# Fitting a minibinder to a Pseudomonas antirestriction protein

The binder starts on a patch of helices and loops on a Pseudomonas antirestriction protein, where methionine, leucine and aromatic side chains lie beside positively charged lysine and arginine.

Target sequence: MIIQDQESTPVTSTIVADADRLDFFPTYFGKYFMAGENLLYVHADRFVQNYQRGYWNFYTLSNGGFFAALDTDKEQHVVIADNYCSERMSAEAAGVTLMLFVLGRLLAARIPENESDRFIDLYHKLREFALEHAEAQAILTAID

Starting 71-residue binder: SYEEYLRYFVSFKVKLQKKYSGQSVDVDEVVKYVLENYSKEDVLDEIALSIEVLDEGKELLKSIYNGVKNS

Predicted starting complex, target first:
Amino acid sequence: MIIQDQESTPVTSTIVADADRLDFFPTYFGKYFMAGENLLYVHADRFVQNYQRGYWNFYTLSNGGFFAALDTDKEQHVVIADNYCSERMSAEAAGVTLMLFVLGRLLAARIPENESDRFIDLYHKLREFALEHAEAQAILTAID
Amino acid sequence: SYEEYLRYFVSFKVKLQKKYSGQSVDVDEVVKYVLENYSKEDVLDEIALSIEVLDEGKELLKSIYNGVKNS
Repeated sequence: MIIQDQESTPVTSTIVADADRLDFFPTYFGKYFMAGENLLYVHADRFVQNYQRGYWNFYTLSNGGFFAALDTDKEQHVVIADNYCSERMSAEAAGVTLMLFVLGRLLAARIPENESDRFIDLYHKLREFALEHAEAQAILTAID
Repeated sequence: SYEEYLRYFVSFKVKLQKKYSGQSVDVDEVVKYVLENYSKEDVLDEIALSIEVLDEGKELLKSIYNGVKNS
């Protein structure tokens, strides 16, 4: 007998259509969209071993969160020396990991309280997806 | 690199691809383009955050910041 939880729904991701890609970063980062997107690429270059620039897929989450991930089937090797992390994960899991770091960096920056509150909310929405992810253990190790 | 710098303005990508694709950055032209498309206040706030949070490209970002501020 299987008992379903009637009060919870899994957080699901949806790929952003080509027509909507230009609005993706402005939608989530607001006026800080250039800093946000560039932080993503900086963190990818720093943490993903042998990072090769490529096409990124953009994803919206059913709870209002977001992330981006390289469009590749190649395993990503994420190394974060300060967290003693050396994890191998999918491009999707690495993208979730990288965006959590980006949002965390923005929360440590000098920004207005209303923007900080908005980024806190987005961080927790993405973390909710990360906790349900098949690769949650690798993601959580990287962000610890 | 110059391509990495242009990615700092990736939200301008469609417009910048027509003007600066594959070329070195002309600060005065970037300042003109930015002020034609975005409010001065929002641009200064964004560039200040970028200077704070990005480890590379600070000199170029500072040049653009000062160009926008003094316009």

Initially, the binder's first helix rests on target M34, while its third helix covers target Y32, A35 and L39 and forms salt bridges with target K31. Below, target residues are labelled as such; all others belong to the binder. All structures and binding outcomes here are computed, not measured.

## Mutant 1

For binding, is Y8->I + D45->E + L49->Q an improvement or a regression over the starting design?

Prediction: A regression, so the start remains the working design. The mutant has no reliable modelled pose. In helix 3, L49 normally lies against target Y32, A35 and I111, a largely nonpolar patch that probably suits glutamine poorly. Lengthening D45 may also disturb its salt bridge to target K31.

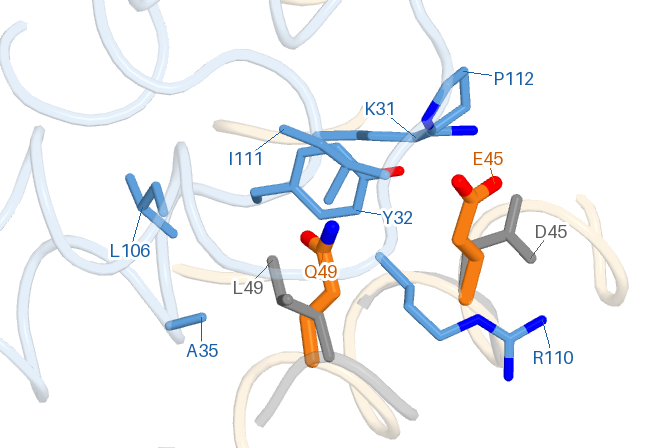
L49->Q and D45->E are overlaid on the earlier pose near target K31, Y32 and I111, with old side chains gray, new ones orange and target residues blue. Dashes in these pictures mark polar contacts in a single prediction; the text goes by what most predictions agree on, which may be fewer bonds.

## Mutant 2

True or false: compared with the working design, V10->K + K13->Y + E46->G changes binding very little.

Prediction: False; binding improves greatly, and all three substitutions are kept. In helix 1, Y13 packs against target M34 and E37 and hydrogen-bonds to the latter, where lysine had no lasting contact. G46 gives up glutamate's hold on target M34 and A35, and position 10 stays uninvolved. The binder shifts, bringing L16 onto target N38 and Y20 onto target Y41. Glycine may make room for this move while tyrosine anchors it, though neither is tested alone.

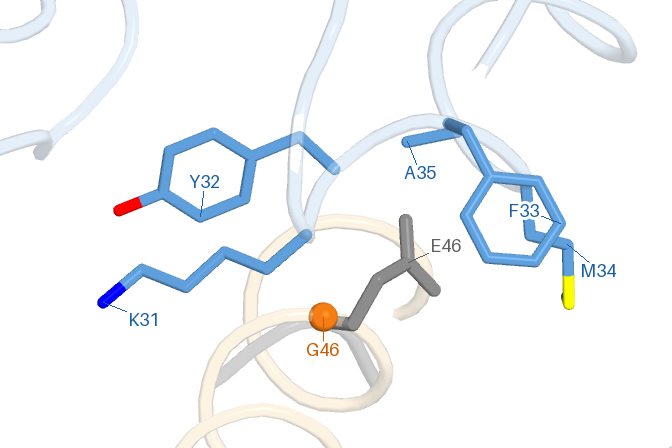
E46->G is shown beside target K31, Y32, M34 and A35.

## Mutant 3

Does Q23->Y + E52->V + L54->P compromise binding?

Prediction: Yes, severely, and the mutant is dropped with no dependable pose. In the working design, Q23 meets target Y55, E52 hydrogen-bonds to the backbone of target R110, and L54 covers target N38 and L39. Valine's side chain cannot make that bond, and proline may distort the loop after helix 3.

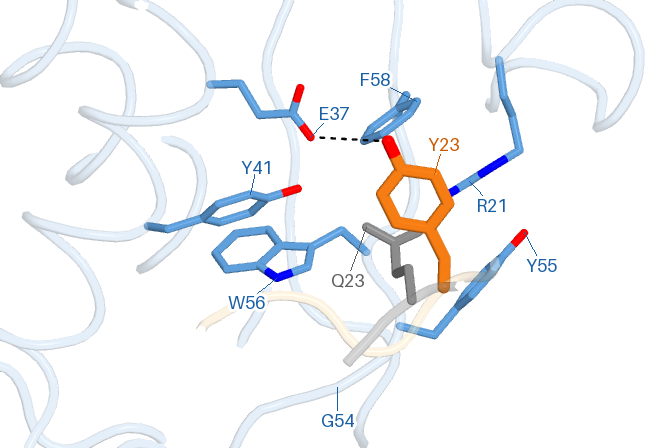
Q23->Y is shown near target Y41, Y55 and W56.

## Mutant 4

Would Y20->A + S21->T + D45->N count as affinity maturation?

Prediction: No, it sharply erodes affinity and is discarded. Alanine at 20 still touches target Y41 but loses target V42 and D45. On the binder's third helix, N45 forfeits the salt bridge to target K31. T21 preserves serine's contacts, so the other two substitutions are likelier causes.

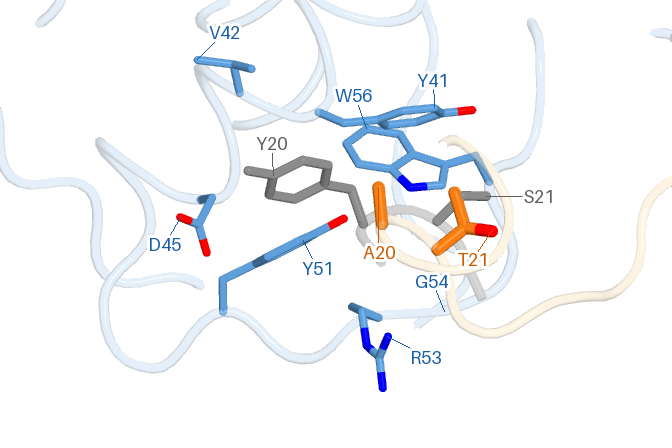
Y20->A and S21->T are shown with target Y41, V42, D45 and G54.

## Mutant 5

Is it correct that Y8->E + Y20->L outperforms the working design?

Prediction: Correct; it binds better and becomes the working design. L20 retains tyrosine's contacts with target Y41, V42 and D45, so an aromatic ring seems unnecessary here. E8 makes no consistent contact. Elsewhere, Q23 gains a hydrogen bond to the backbone of target W56, while K18 loses one to target R53. These contacts do not clearly explain the gain.

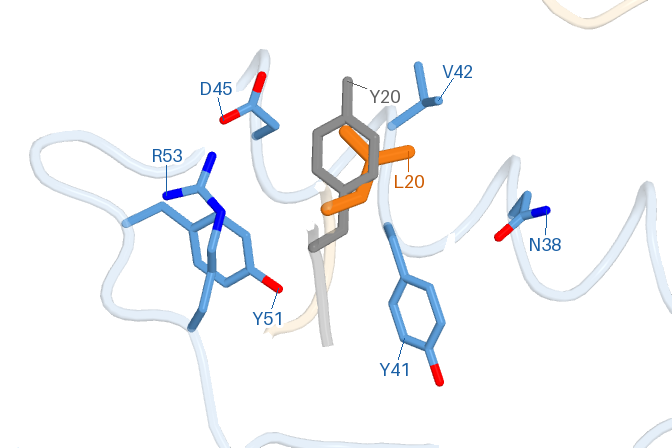
Y20->L is shown against target Y41, V42 and D45.

## Mutant 6

Is Y13->V + D45->I + S50->D worth pursuing for binding?

Prediction: No, it binds far worse and cannot be placed reliably. Valine cannot reproduce Y13's hydrogen bond to target E37, and isoleucine cannot form a salt bridge with target K31. D50 may also bring an unwelcome charge near target A35.

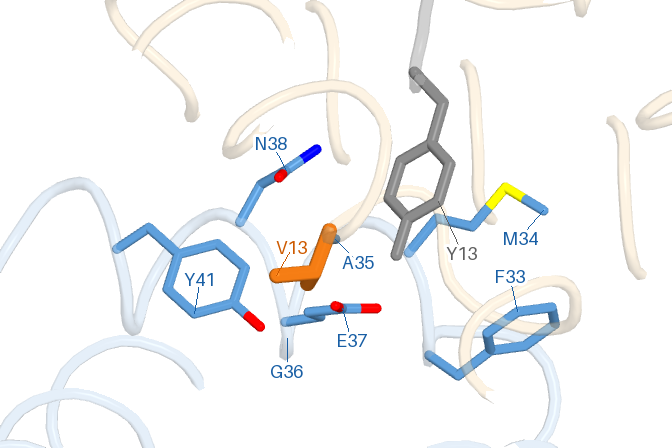
Y13->V is overlaid on the earlier pose beside target M34, E37 and N38.

## Mutant 7

Is D42->N + E52->D an improvement or a regression in binding?

Prediction: A regression, so the working design stands. N42 still leans on target K31, though without a charge. The shorter D52 only grazes target A109 and R110 and loses the hydrogen bond to the latter's backbone, suggesting that reach matters at the end of helix 3.

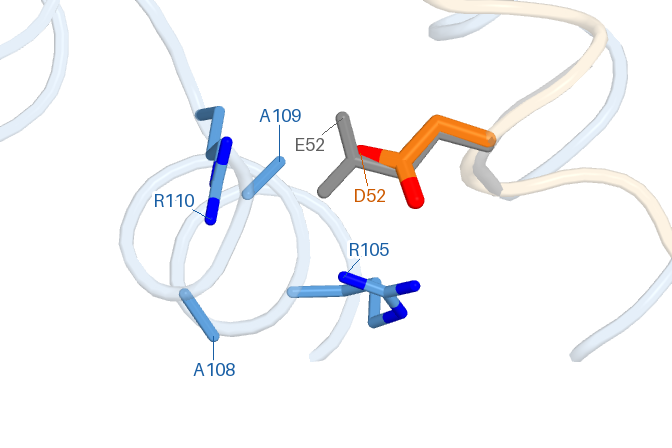
E52->D is shown near target R105, A109 and R110.

## Mutant 8

True or false: V30->W + G46->Y makes little difference to binding.

Prediction: False; binding deteriorates greatly, and neither substitution is kept. No convincing pose emerges. G46 sits just within reach of target K31 and Y32, where tyrosine probably crowds the interface. V30 has no regular target contact, but tryptophan could upset the packing of helix 2.

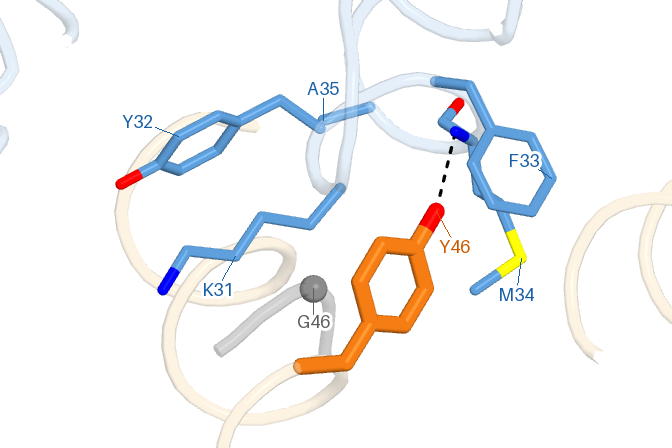
G46->Y is shown beside target K31, Y32 and M34.

## Mutant 9

Does K10->V + K15->E + Q17->R compromise binding?

Prediction: It doesn't; it strengthens binding, and all three carry forward. In helix 1, R17 replaces a hydrogen bond to target E37 with a salt bridge and lies against target Y41, plausibly outweighing repulsion from nearby target R21. The restored V10 touches target M34 as lysine did. E15 stays off the interface.

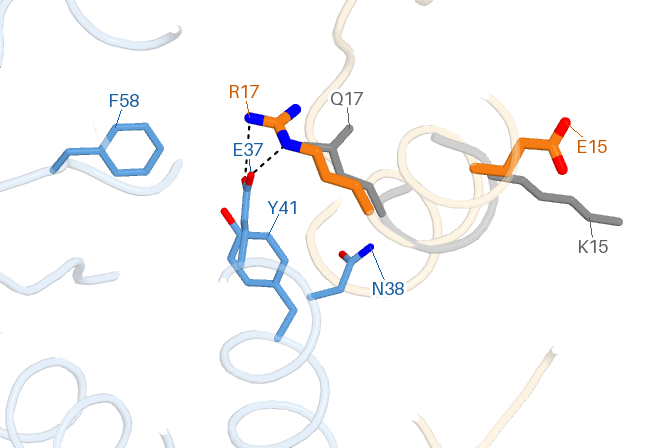
Q17->R and K15->E are shown with target E37, N38 and Y41.

## Mutant 10

Would L16->K + E29->P + Y38->F be considered affinity-maturing?

Prediction: No, affinity stays about flat, and the working design is retained. K16 and P29 only brush target N38 and L22, respectively. In the loop before helix 3, F38 loses the hydrogen bond to the backbone of target G30 but keeps the ring's packing and adds target P26, which may compensate.

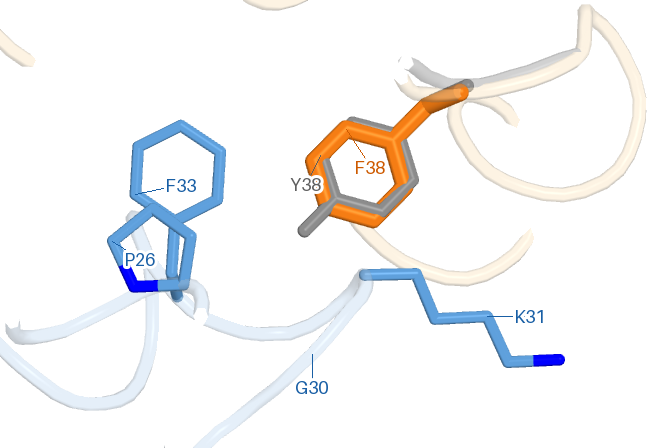
Y38->F is shown among target P26, G30, K31 and F33.

## Mutant 11

Is it correct that L16->K + E29->A + L54->F binds better than the working design?

Prediction: Incorrect; it performs on par and is not adopted. F54 extends leucine's contacts to target A35 and V42, K16 still meets target N38, and A29 nearly loses target L22. Either these changes offset one another or each matters little.

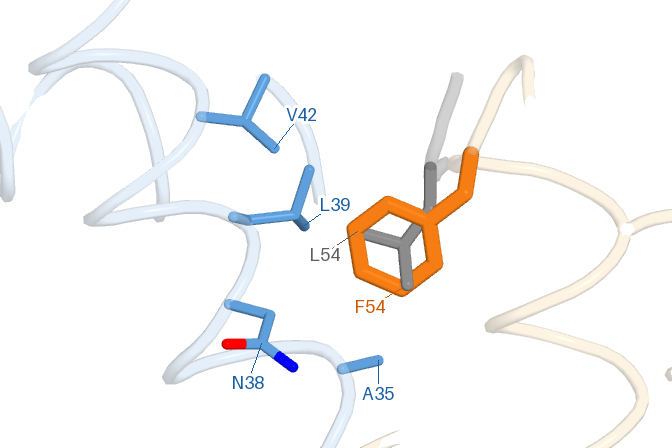
L54->F is shown against target A35, N38, L39 and V42.

## Mutant 12

For binding, is S21->L + V30->F + Y38->I worth taking further?

Prediction: No, it binds much worse. L21 adds contact with target W56, and F30 settles against target L22 and F33. However, I38 loses target G30 and K31, and R17 no longer packs against target E37. Losing the ring at 38 may be costly, or the added bulk may displace helix 1.

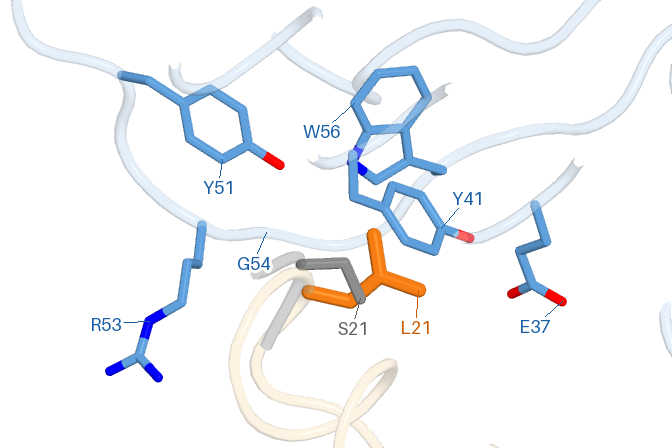
S21->L is shown near target Y41, G54 and W56.

## Mutant 13

Is L16->M + E29->L + E52->K a step forward or back for binding?

Prediction: Neither; it is about level, and the working design stays. M16 and L29 maintain contact with target N38 and L22, respectively. K52 loses target R110 but hydrogen-bonds to the backbone of target A109. Alongside mutant 7, this suggests that length matters more than charge at 52.

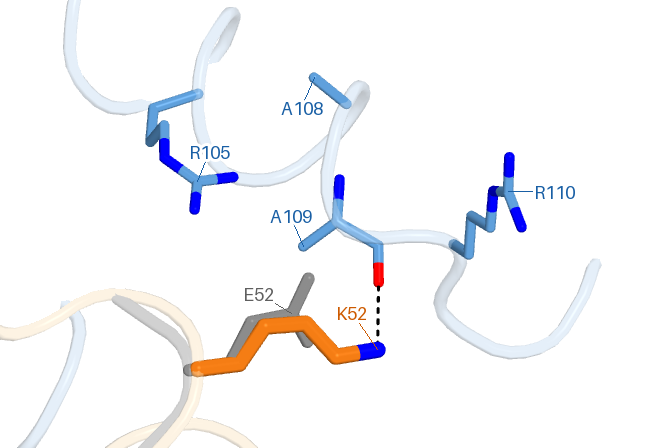
E52->K is shown with target R105, A109 and R110.

## Mutant 14

True or false: V10->R + V53->L + D55->E leaves binding much as it is.

Prediction: False; binding falls steeply, and the mutant is set aside. In the working design, V10 touches target M34, V53 rests on target L39 and R105, and D55 skims target V42. All three replacements are larger and might crowd the site, but without a trustworthy pose the cause is unresolved.

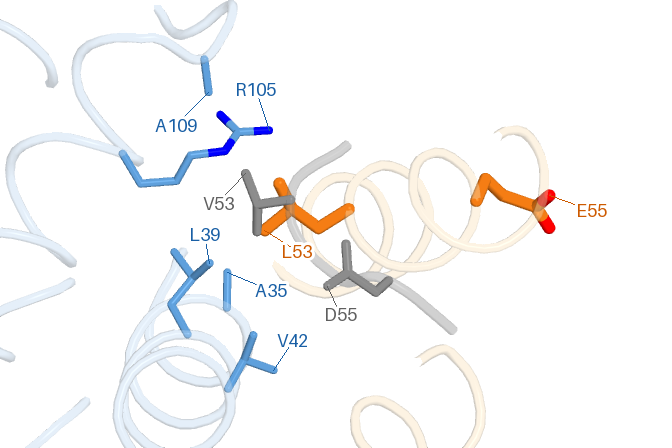
V53->L and D55->E are shown near target L39, V42 and R105.

## Mutant 15

Is binding compromised by R17->N + L20->V + D42->Q?

Prediction: No, binding is essentially intact, though nothing is carried forward. V20 keeps leucine's contacts, and N17 still lies against target E37 and Y41. The salt bridges from 17 to target E37 and from 42 to target K31 both disappear, so neither seems essential.

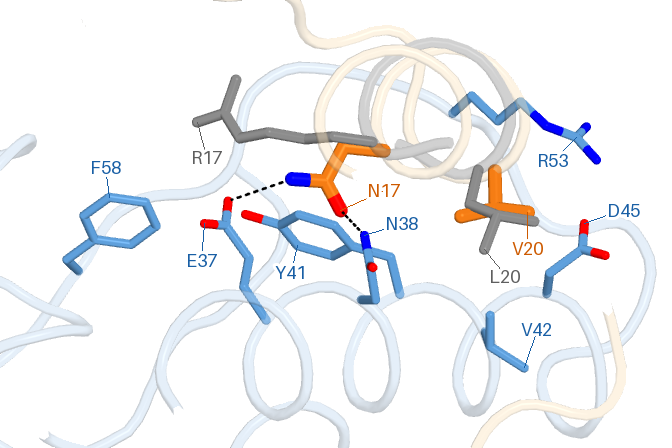
L20->V and R17->N are shown beside target E37, N38, Y41 and V42.

## Mutant 16

Would Y38->F + V53->L + G57->P mature affinity?

Prediction: No, affinity is roughly unchanged, and the working design holds. F38 again preserves the ring's packing, L53 meets target L39 and R105 as valine does, and P57 lies off the interface. Leucine at 53 is therefore unlikely to explain mutant 14 alone.

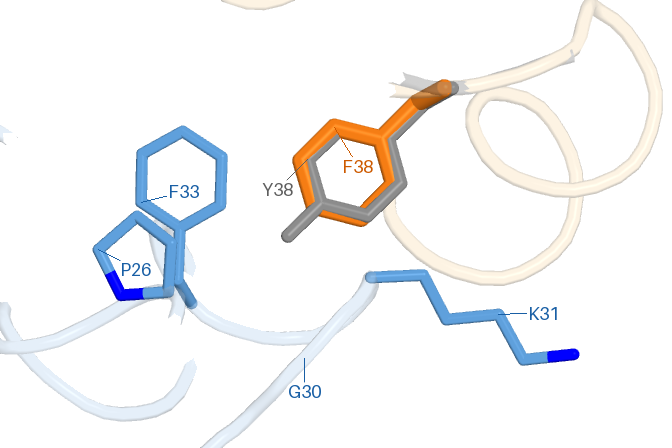
Y38->F is shown next to target P26, G30, K31 and F33.

## Mutant 17

Is it correct to say that R7->K + Y38->F + V53->L outperforms the working design?

Prediction: Incorrect; binding is comparable, and the mutant is not kept. Neither residue at 7 engages the target steadily. F38 and L53 behave as in mutant 16, with L49 again trading target L106 for target I111.

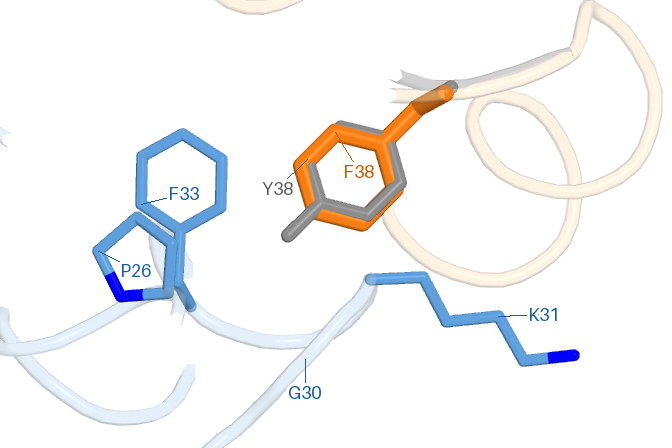
Y38->F is shown with target P26, G30, K31 and F33.

## What the target wants

The best design is mutant 9, predicted to bind far better than the start, with a confidently modelled interface. It carries Y8->E + K13->Y + K15->E + Q17->R + Y20->L + E46->G.

Final sequence: SYEEYLREFVSFYVELRKKLSGQSVDVDEVVKYVLENYSKEDVLDGIALSIEVLDEGKELLKSIYNGVKNS

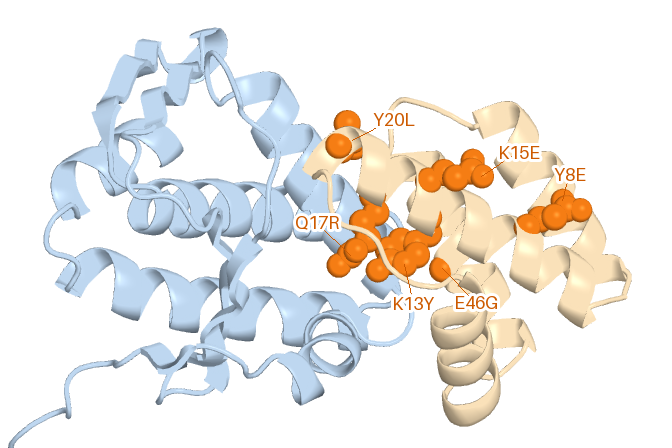
The final complex shows the target in pale blue and the binder in pale orange, with side chains that differ from the start as orange spheres.

The predictions favor a first helix that follows target M34, E37, Y41 and V42. It offers tyrosine at 13, a polar side chain such as arginine or asparagine at 17, and leucine or valine at 20. In the loop before helix 3, they favor an aromatic ring at 38 against target G30, K31 and F33.

Along helix 3 and just beyond, they favor glycine at 46, aspartate at 45 facing target K31, a long hydrogen-bonding side chain at 52, and hydrophobic residues at 49, 53 and 54.

Because substitutions always come in groups, the warnings are inferences. The predictions argue against bulk at 30 or 46, shortening 13 or 52, alanine at 20, losing the ring at 38, a polar residue at 49, proline at 54, and replacing the binder's D45.